Designing a minibinder against a CheX-like protein from Myxococcota

The target was a protein from Myxococcota containing a chemotaxis phosphatase CheX-like domain, and the sequence used may cover just one domain of it.

Target sequence: MSALDDAIRDDLLVLFDGFEPSRATADPTDERDLISAWTEISSPSWTGTVGVCGSKSSLIATAPLRGIDPLDWAGELANLAAGRLKYGLQVRTRVLATQGVPSVARGSRLPRRASARVMTLRGPAGTLRVWVDLVDRPGSHGAVARDPGLGPGASRFFD

The starting design, a 65-residue minibinder: MTREEKKEIRKLAKEYAKWLVKHFGDSIDVDAIQYHFGLSPRKQRKYFIREVKRELKKRGMKILD

The predicted pose of the binder on its target:
Amino acid sequence: MSALDDAIRDDLLVLFDGFEPSRATADPTDERDLISAWTEISSPSWTGTVGVCGSKSSLIATAPLRGIDPLDWAGELANLAAGRLKYGLQVRTRVLATQGVPSVARGSRLPRRASARVMTLRGPAGTLRVWVDLVDRPGSHGAVARDPGLGPGASRFFD
Amino acid sequence: MTREEKKEIRKLAKEYAKWLVKHFGDSIDVDAIQYHFGLSPRKQRKYFIREVKRELKKRGMKILD
């Protein structure tokens, strides 16, 4: 696992008090009970998404206030994750990035591409999956591909 | 927007800002503060975001633009 992958993981873990990394590869949660939220993030040389997936109970376990709608909070989690990733990448690569508006959907929207990094977290209310999926834009100098932690062999973000 | 609605939004913004300081420390990207907490009218959302930023600044957090 590359130093950039470690840094990204550490940046994102801050958002998930009470959850810890897990090597579990399967989530037994019924897909109908899963909520996914994600935000697009991009720069002139790369584009991608950052997102979270989990049950309503797992998502709300991260929330700062009682009574928050789990779907609203899932969107905010995706927004917060994108913001932390954007800042971390800007500091480390000096490339300015932009962040889109979060999307929320029922079911799993975990990317299945080899470029995707997926962190599985286990906590008191269940499992969360957090992902980062960045790819170089056509014609770029391969800024993302030059990081060995972001290449195809590093698609298992925390394995 | 009514006086009572503004008061409730300010209360929520204060609580959220405290949480943000606890989890982000000394700085946060401005784009990460665009959440609305289910506030439906766009006017209430803008007011909420403004109040969160004000509370973060009062607590010494640097908002990165």

The site centered on the target's helical stretch from Leu71 to Lys86. Around it lay Val14, Leu15 and Asp17, a loop carrying Pro64, Leu65 and Ile68, and another loop from Ala97 to Pro102.

All structures and outcomes here came from computational prediction, and none was measured in the laboratory. Each candidate was made by mutating the best design so far and was compared with it.

1. Predicted consequence of H23K + Y35R: strengthened binding. In the binder's first helix, His23 had hydrogen-bonded to target Asp17. Lys23 formed a salt bridge there, added hydrogen bonds involving the backbone at target Val14 and Arg84, and lay against Val14. In the second helix, Tyr35 had rested on target Asp72, Gly75 and Glu76, whereas Arg35 only grazed Asn79 and Pro102. The new charge pairing was the likelier source of the gain, although neither mutation was tested alone. Both were carried forward.

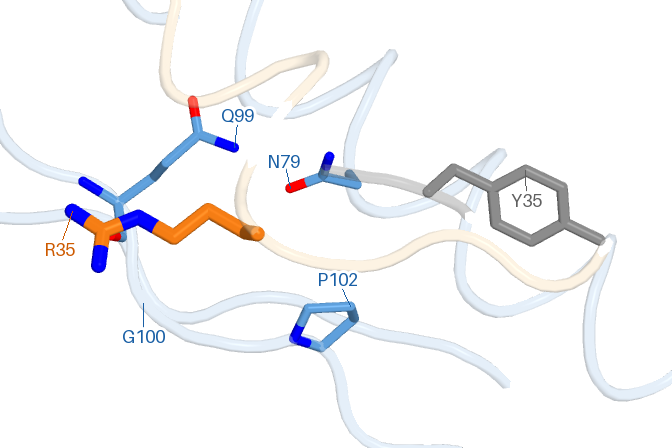
Y35R near target Asn79, Gln99, Gly100 and Pro102, with the old binder laid onto the new pose, the old side chain gray, the new one orange and target residues blue. Only one of the repeated predictions is pictured each time, with dashes for its possible hydrogen bonds; some don't hold up in repeat predictions, and the text doesn't count them.

2. Y16V + D29N + F37M, when placed in the best design so far, shifted predicted binding sharply for the worse. Binder Tyr16 had lain against target Pro64 and Trp73 and hydrogen-bonded to Glu76. Binder Asp29 had formed a salt bridge with target Lys86, and binder Phe37 had touched target Glu76. The candidate could not be placed reliably, perhaps because it gave up aromatic rings and a charge at once.

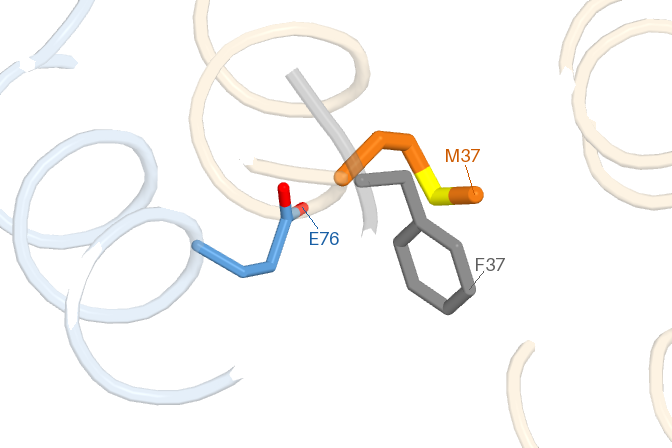
F37M beside target Glu76, with the candidate laid onto the earlier design's pose.

3. L12W + E15F was predicted to be unfavorable for binding. Both positions lay in the binder's first helix near target Leu65, which Leu12 had brushed and Glu15 had leaned on. Aromatic side chains might seem to suit a leucine neighbor, but the binding mode became uncertain, and the earlier contacts did not explain why.

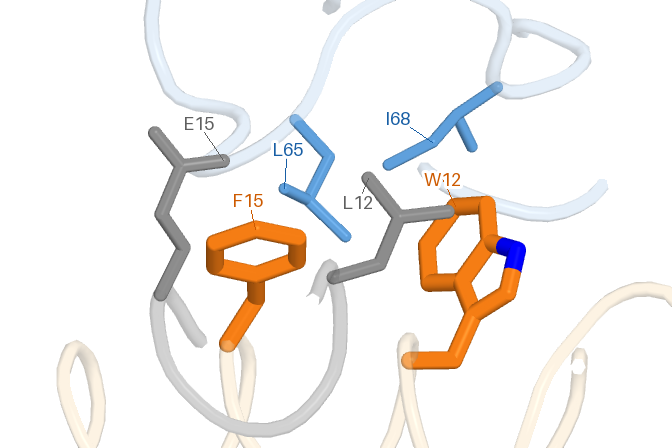
L12W + E15F with target Leu65 and Ile68.

4. Modelled consequence of W19H + K22M + R35H: greatly weakened binding. Binder Trp19 had nestled against target Pro64, Trp73 and Leu80, while binder Lys22 and Arg35 had made only glancing contacts. No dependable complex emerged. A smaller, more polar histidine on that hydrophobic patch was a plausible cause, though it was not isolated.

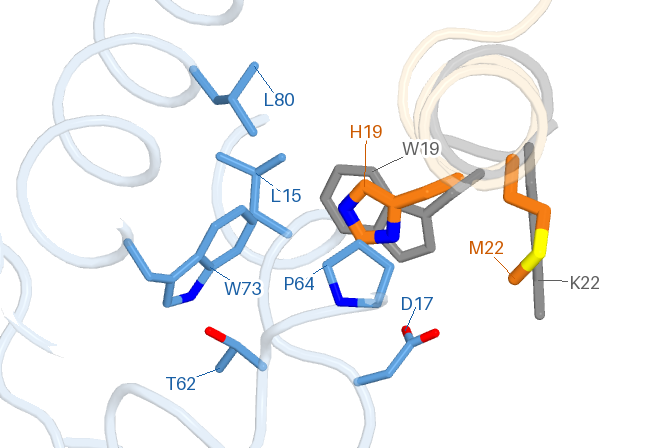
W19H + K22M with target Leu15, Asp17, Thr62, Pro64, Trp73 and Leu80.

5. K23G + F24D + H36S moved the best design so far toward much weaker computed binding, with no trustworthy pose. Glycine removed the binder's salt bridge to target Asp17, and aspartate put a charge where binder Phe24 had met target Leu15, Leu80 and Arg84. Either could have been costly. His36, in a binder loop, had only skimmed target Asp72 and Glu76.

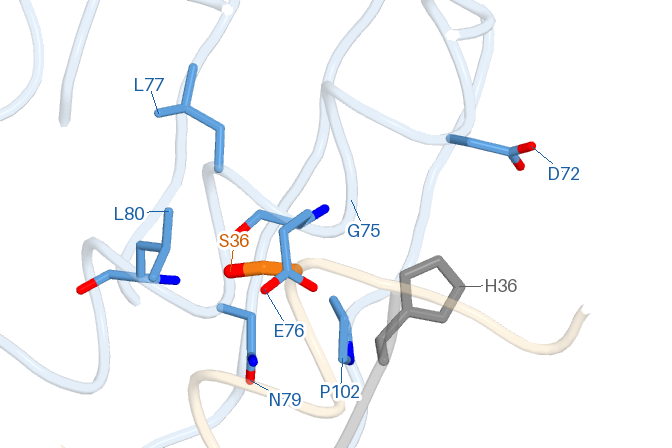
H36S near target Asp72, Gly75, Glu76, Asn79 and Pro102, with the candidate laid onto the earlier design's pose.

6. K23W + A32V was unfavorable for predicted binding. Tryptophan could not reproduce the charge pairing of binder Lys23 with target Asp17. Binder Ala32 had made a backbone hydrogen bond to target Asn79, which valine could in principle keep. With the pose unresolved, valine's share of the loss remained unknown.

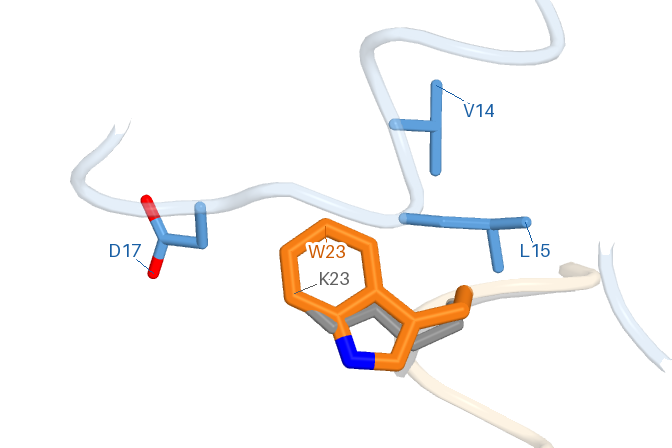
K23W with target Val14, Leu15 and Asp17.

7. Expected consequence of F24Y: much weaker binding, and no reliable placement on the target. This lone mutation added just a hydroxyl to the binder ring that had sat against target Leu15, Leu80 and Arg84. The inference was that this largely nonpolar spot lacked either room or a hydrogen-bonding partner for it.

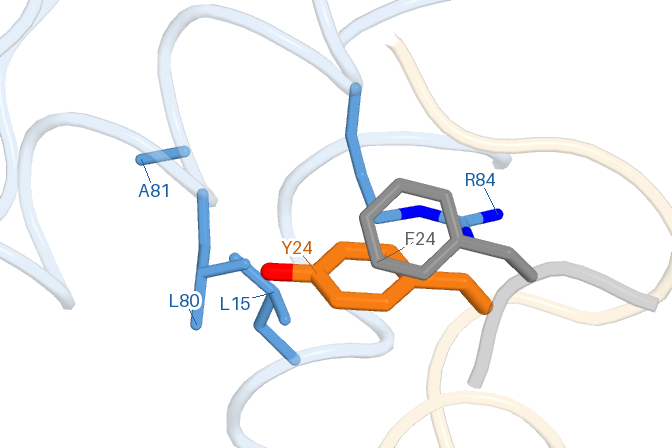
F24Y among target Leu15, Leu80, Ala81 and Arg84.

8. K23S + A32Q + R35K, introduced into the best design so far, shifted modelled binding unfavorably. Serine lacked the reach and charge that binder Lys23 had offered target Asp17. Glutamine added bulk beside target Asn79, while lysine kept the charge at binder position 35. The pose was too uncertain to separate these effects.

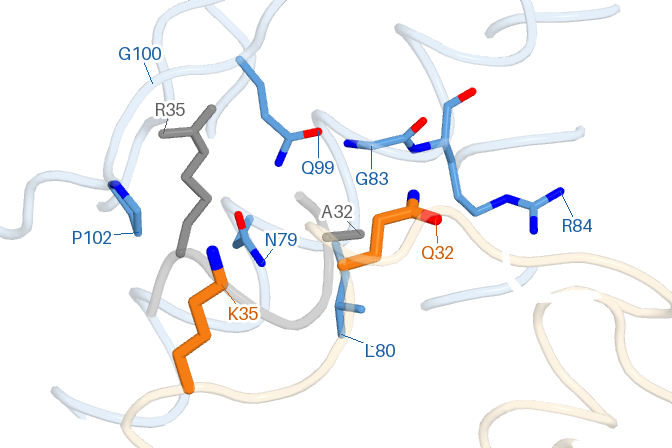
A32Q + R35K near target Asn79, Leu80, Gly83, Gln99 and Pro102.

9. K23E was predicted to be highly unfavorable for binding. It reversed the charge of the binder residue facing target Asp17, and no convincing complex was found. Because the mutation stood alone, it tied the loss to position 23, most likely through repulsion replacing a salt bridge.

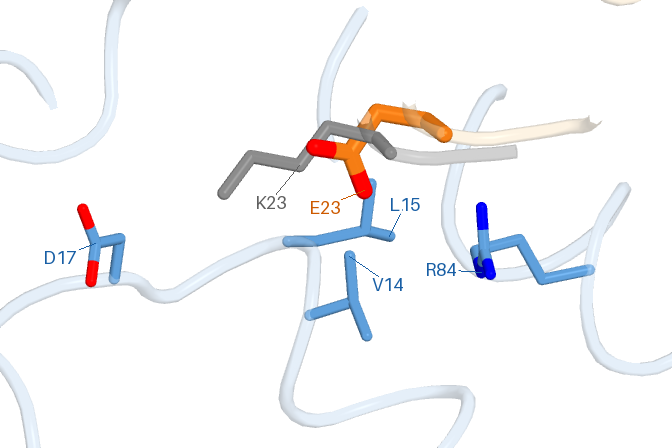
K23E with target Val14, Leu15, Asp17 and Arg84.

10. Computed consequence of E15H + F24Y + L39N: severely weakened binding, without a settled pose. Binder Glu15 had touched target Leu65, and binder Leu39 had lacked a consistent partner. F24Y had caused a large loss by itself, so this candidate said little about the other two mutations.

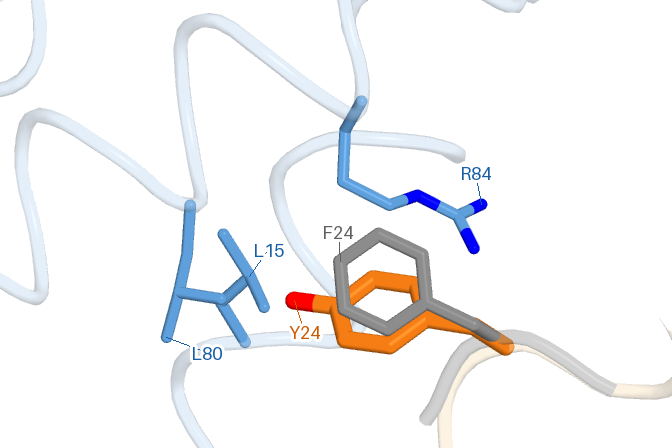
F24Y with target Leu15, Leu80 and Arg84, the candidate laid onto the earlier design's pose.

11. A32T + F37K + L64V, when placed in the best design so far, shifted predicted binding strongly for the better. Binder Thr32 kept the backbone hydrogen bond to target Asn79, settled against Leu80 and Gly83, and hydrogen-bonded to Gln99. Its methyl and hydroxyl seemed well matched to this mixed surface. The binder's Lys37 and Val64 lost their predecessors' contacts with target Glu76 and Tyr87, respectively. Elsewhere, binder His36 gained a hydrogen bond to target Glu76, while binder Asp31 lost its bonds to target Asn79 and Lys86. Threonine was the most visible contributor but was not tested alone, and all three mutations were carried forward.

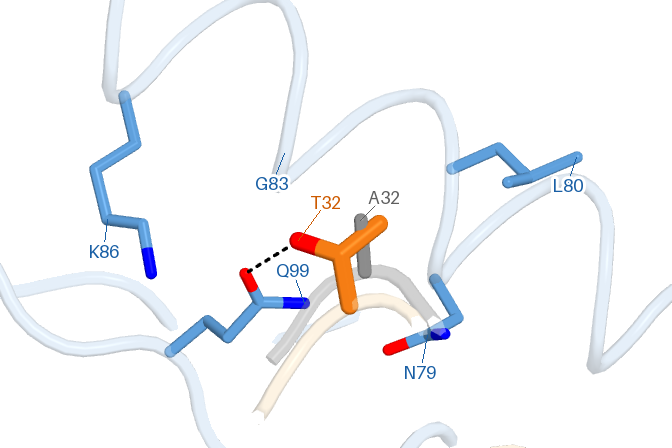
A32T with target Asn79, Leu80, Gly83, Lys86 and Gln99.

12. W19F + T32S + R35V was unfavorable for computed binding. Binder Phe19 retained tryptophan's partners, target Pro64, Trp73 and Leu80. Binder Ser32 kept only the backbone bond to target Asn79. Binder Arg35 had by then reached the backbone of target Gln99 and lain against Gly100, whereas Val35 touched Glu76 instead. Binder His36 also lost its hydrogen bond. These losses apparently outweighed new salt bridges from binder Lys22 and Asp31 to target Asp17 and Lys86, respectively.

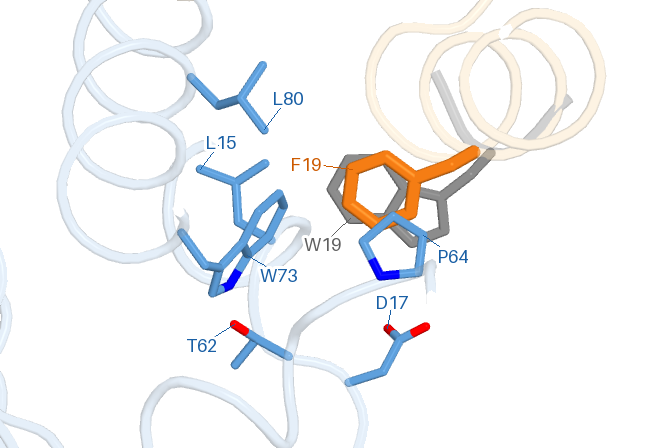
W19F with target Leu15, Asp17, Thr62, Pro64, Trp73 and Leu80.

13. Predicted consequence of L12I + I28M: essentially preserved binding. Binder Ile12 brushed target Leu65 just as leucine had, and Met28, in a binder strand, made a faint new contact with target Leu80. Binder Thr32 also settled against target Asn79. These conservative swaps at the margin seemed to matter little, and neither was kept.

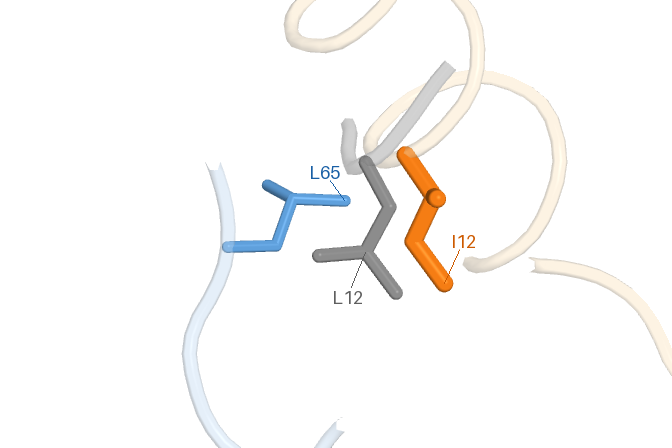
L12I beside target Leu65.

14. K23E + I28F moved the best design so far toward far weaker modelled binding, leaving the pose in doubt. Binder Ile28 had had no regular target contact. The charge reversal opposite target Asp17, already damaging alone, could account for the result without any effect from phenylalanine.

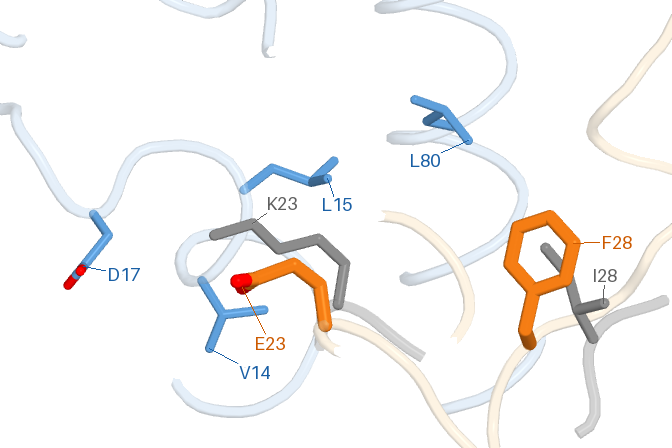
K23E + I28F with target Val14, Leu15, Asp17 and Leu80.

15. K23Y + I33F + H36Q was expected to be very unfavorable for binding. Binder Tyr23 hydrogen-bonded to target Asp17 but lost the salt bridge and lysine's contacts with Val14, Leu15 and Arg84. Binder Phe33 lost isoleucine's light touch on target Asn79. Binder Gln36 met target Pro102 instead of Glu76, and binder Tyr16 also lost its hydrogen bond to Glu76. Although the causes were mixed, a neutral donor seemed a poor substitute for lysine.

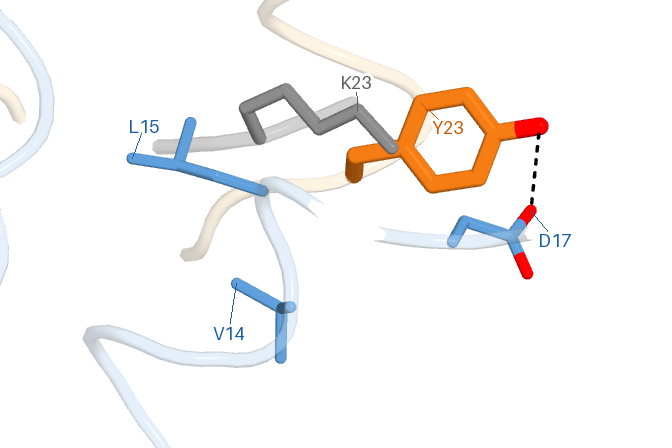
K23Y with target Val14, Leu15 and Asp17.

16. Modelled consequence of Y16R: greatly weakened binding. Binder Tyr16 had covered target Pro64, Leu65 and Trp73 while hydrogen-bonding to Glu76. Arginine formed a salt bridge with Glu76 but abandoned those hydrophobic partners. Even with another new salt bridge, from binder Lys22 to target Asp17, charge pairing apparently could not replace the ring's packing.

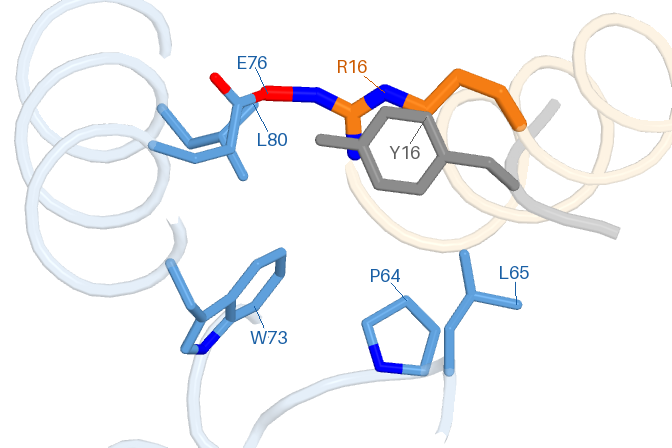
Y16R with target Pro64, Leu65, Trp73, Glu76 and Leu80.

17. F48Y, when placed in the best design so far, left predicted binding about where it was. Phe48, in the binder's third helix, had only grazed target Leu65, and tyrosine made no lasting contact. The added hydroxyl was presumably tolerated because this ring, unlike binder Phe24, lay at the fringe of the interface. The mutation was not kept.

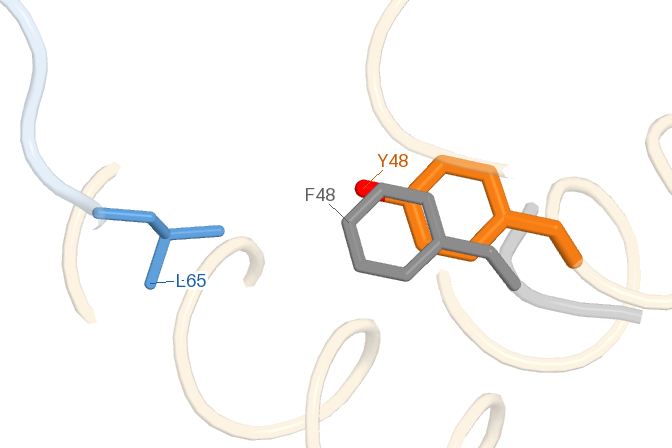
F48Y near target Leu65.

18. L39S was favorable for predicted binding. In a binder loop, Leu39 had come to rest on target Ile68, whereas serine hydrogen-bonded to Asp72 through both its side chain and backbone. Binder His36 traded its hydrogen bond to target Glu76 for one to the backbone of Asp72 and gained contact with Gly75. Binder Asp31 regained its backbone bond to target Asn79. A small hydroxyl side chain appeared to suit this acidic edge, and the mutation was carried forward.

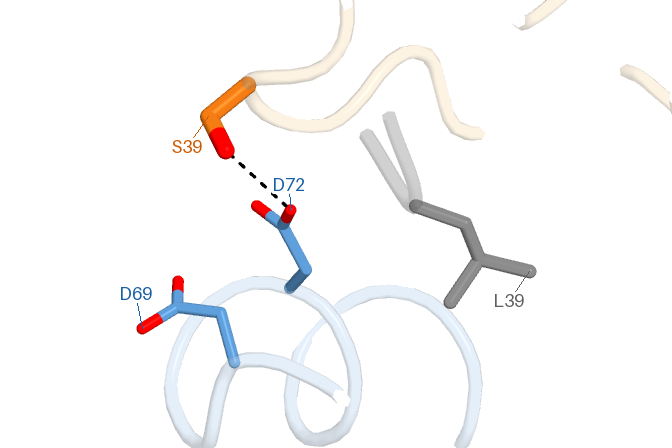
L39S near target Asp69 and Asp72, with the old binder laid onto the new pose.

19. Computed consequence of D31E + H36G + K37F: strengthened binding. Binder Asp31 had contacted target Asn79 and Gln99. The longer Glu31 formed a salt bridge with target Lys86, lay along Thr98 and Gln99, and hydrogen-bonded to the Gln99 backbone. Binder Gly36 gave up most of histidine's contacts, but the restored Phe37, unlike lysine, spread over target Ile68, Asp72, Trp73 and Glu76. Binder Ser39 shifted to target Pro102, while binder Ser40 took over hydrogen bonding to Asp72. Glycine may have let the loop rearrange, though no mutation could be credited separately. All three were kept.

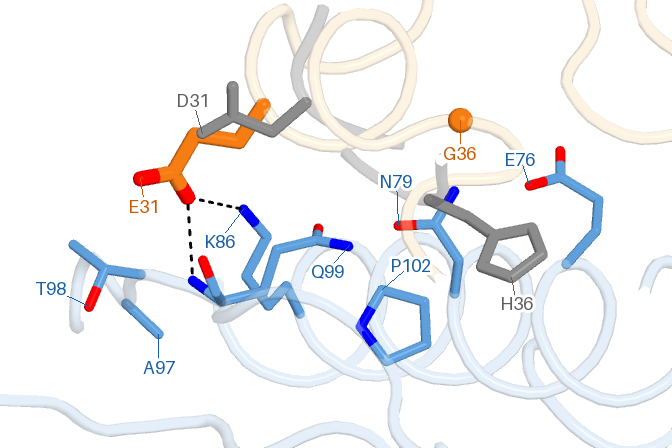
D31E + H36G with target Glu76, Asn79, Lys86, Ala97, Thr98, Gln99 and Pro102.

Candidate 19 was the best design overall, with a confidently modelled interface and far better predicted binding than the start. It carried H23K + D31E + A32T + Y35R + H36G + L39S + L64V, with position 37 back to its original phenylalanine.

Final sequence: MTREEKKEIRKLAKEYAKWLVKKFGDSIDVETIQRGFGSSPRKQRKYFIREVKRELKKRGMKIVD

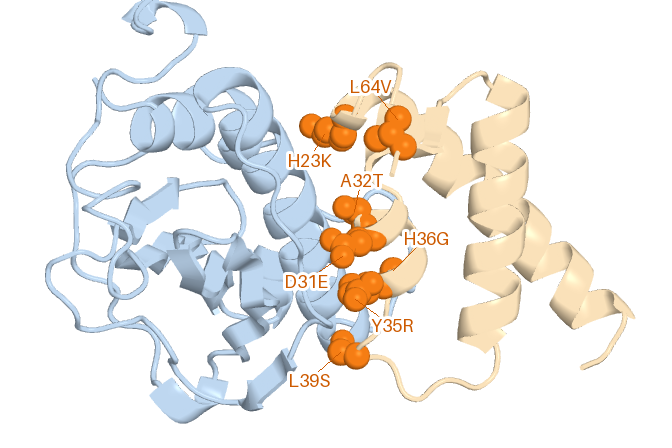
The whole final complex, with the target pale blue, the binder pale orange and the side chains that differ from the start shown as orange spheres.

The predictions favored an aromatic core on the binder's first helix: Tyr16 over target Pro64, Leu65 and Trp73 with a hydrogen bond to Glu76, Trp19 against Pro64, Trp73 and Leu80, and Phe24 against Leu80 and Arg84. Beside that core they favored a long, positive side chain, binder Lys23, facing target Asp17. Single mutations gave the firmest evidence at positions 16, 23 and 24, and also supported a small polar residue at 39.

With less certainty, because these mutations came in groups, the predictions favored binder Thr32 between target Leu80, Gly83 and Gln99, Arg35 along the target's Gln99 loop, and Glu31 joining Asp29 opposite target Lys86. In the binder loop, they favored Gly36 with Phe37 against target Ile68 and Trp73, followed by Ser40 and Arg42 facing the acidic edge at target Asp69 and Asp72.

The changes to avoid, according to the models, were a negative charge at binder position 23, a hydroxyl on the ring at 24, and trading the ring at 16 for a charge pair. Conservative swaps at the peripheral positions 12, 28 and 48 offered no predicted gain.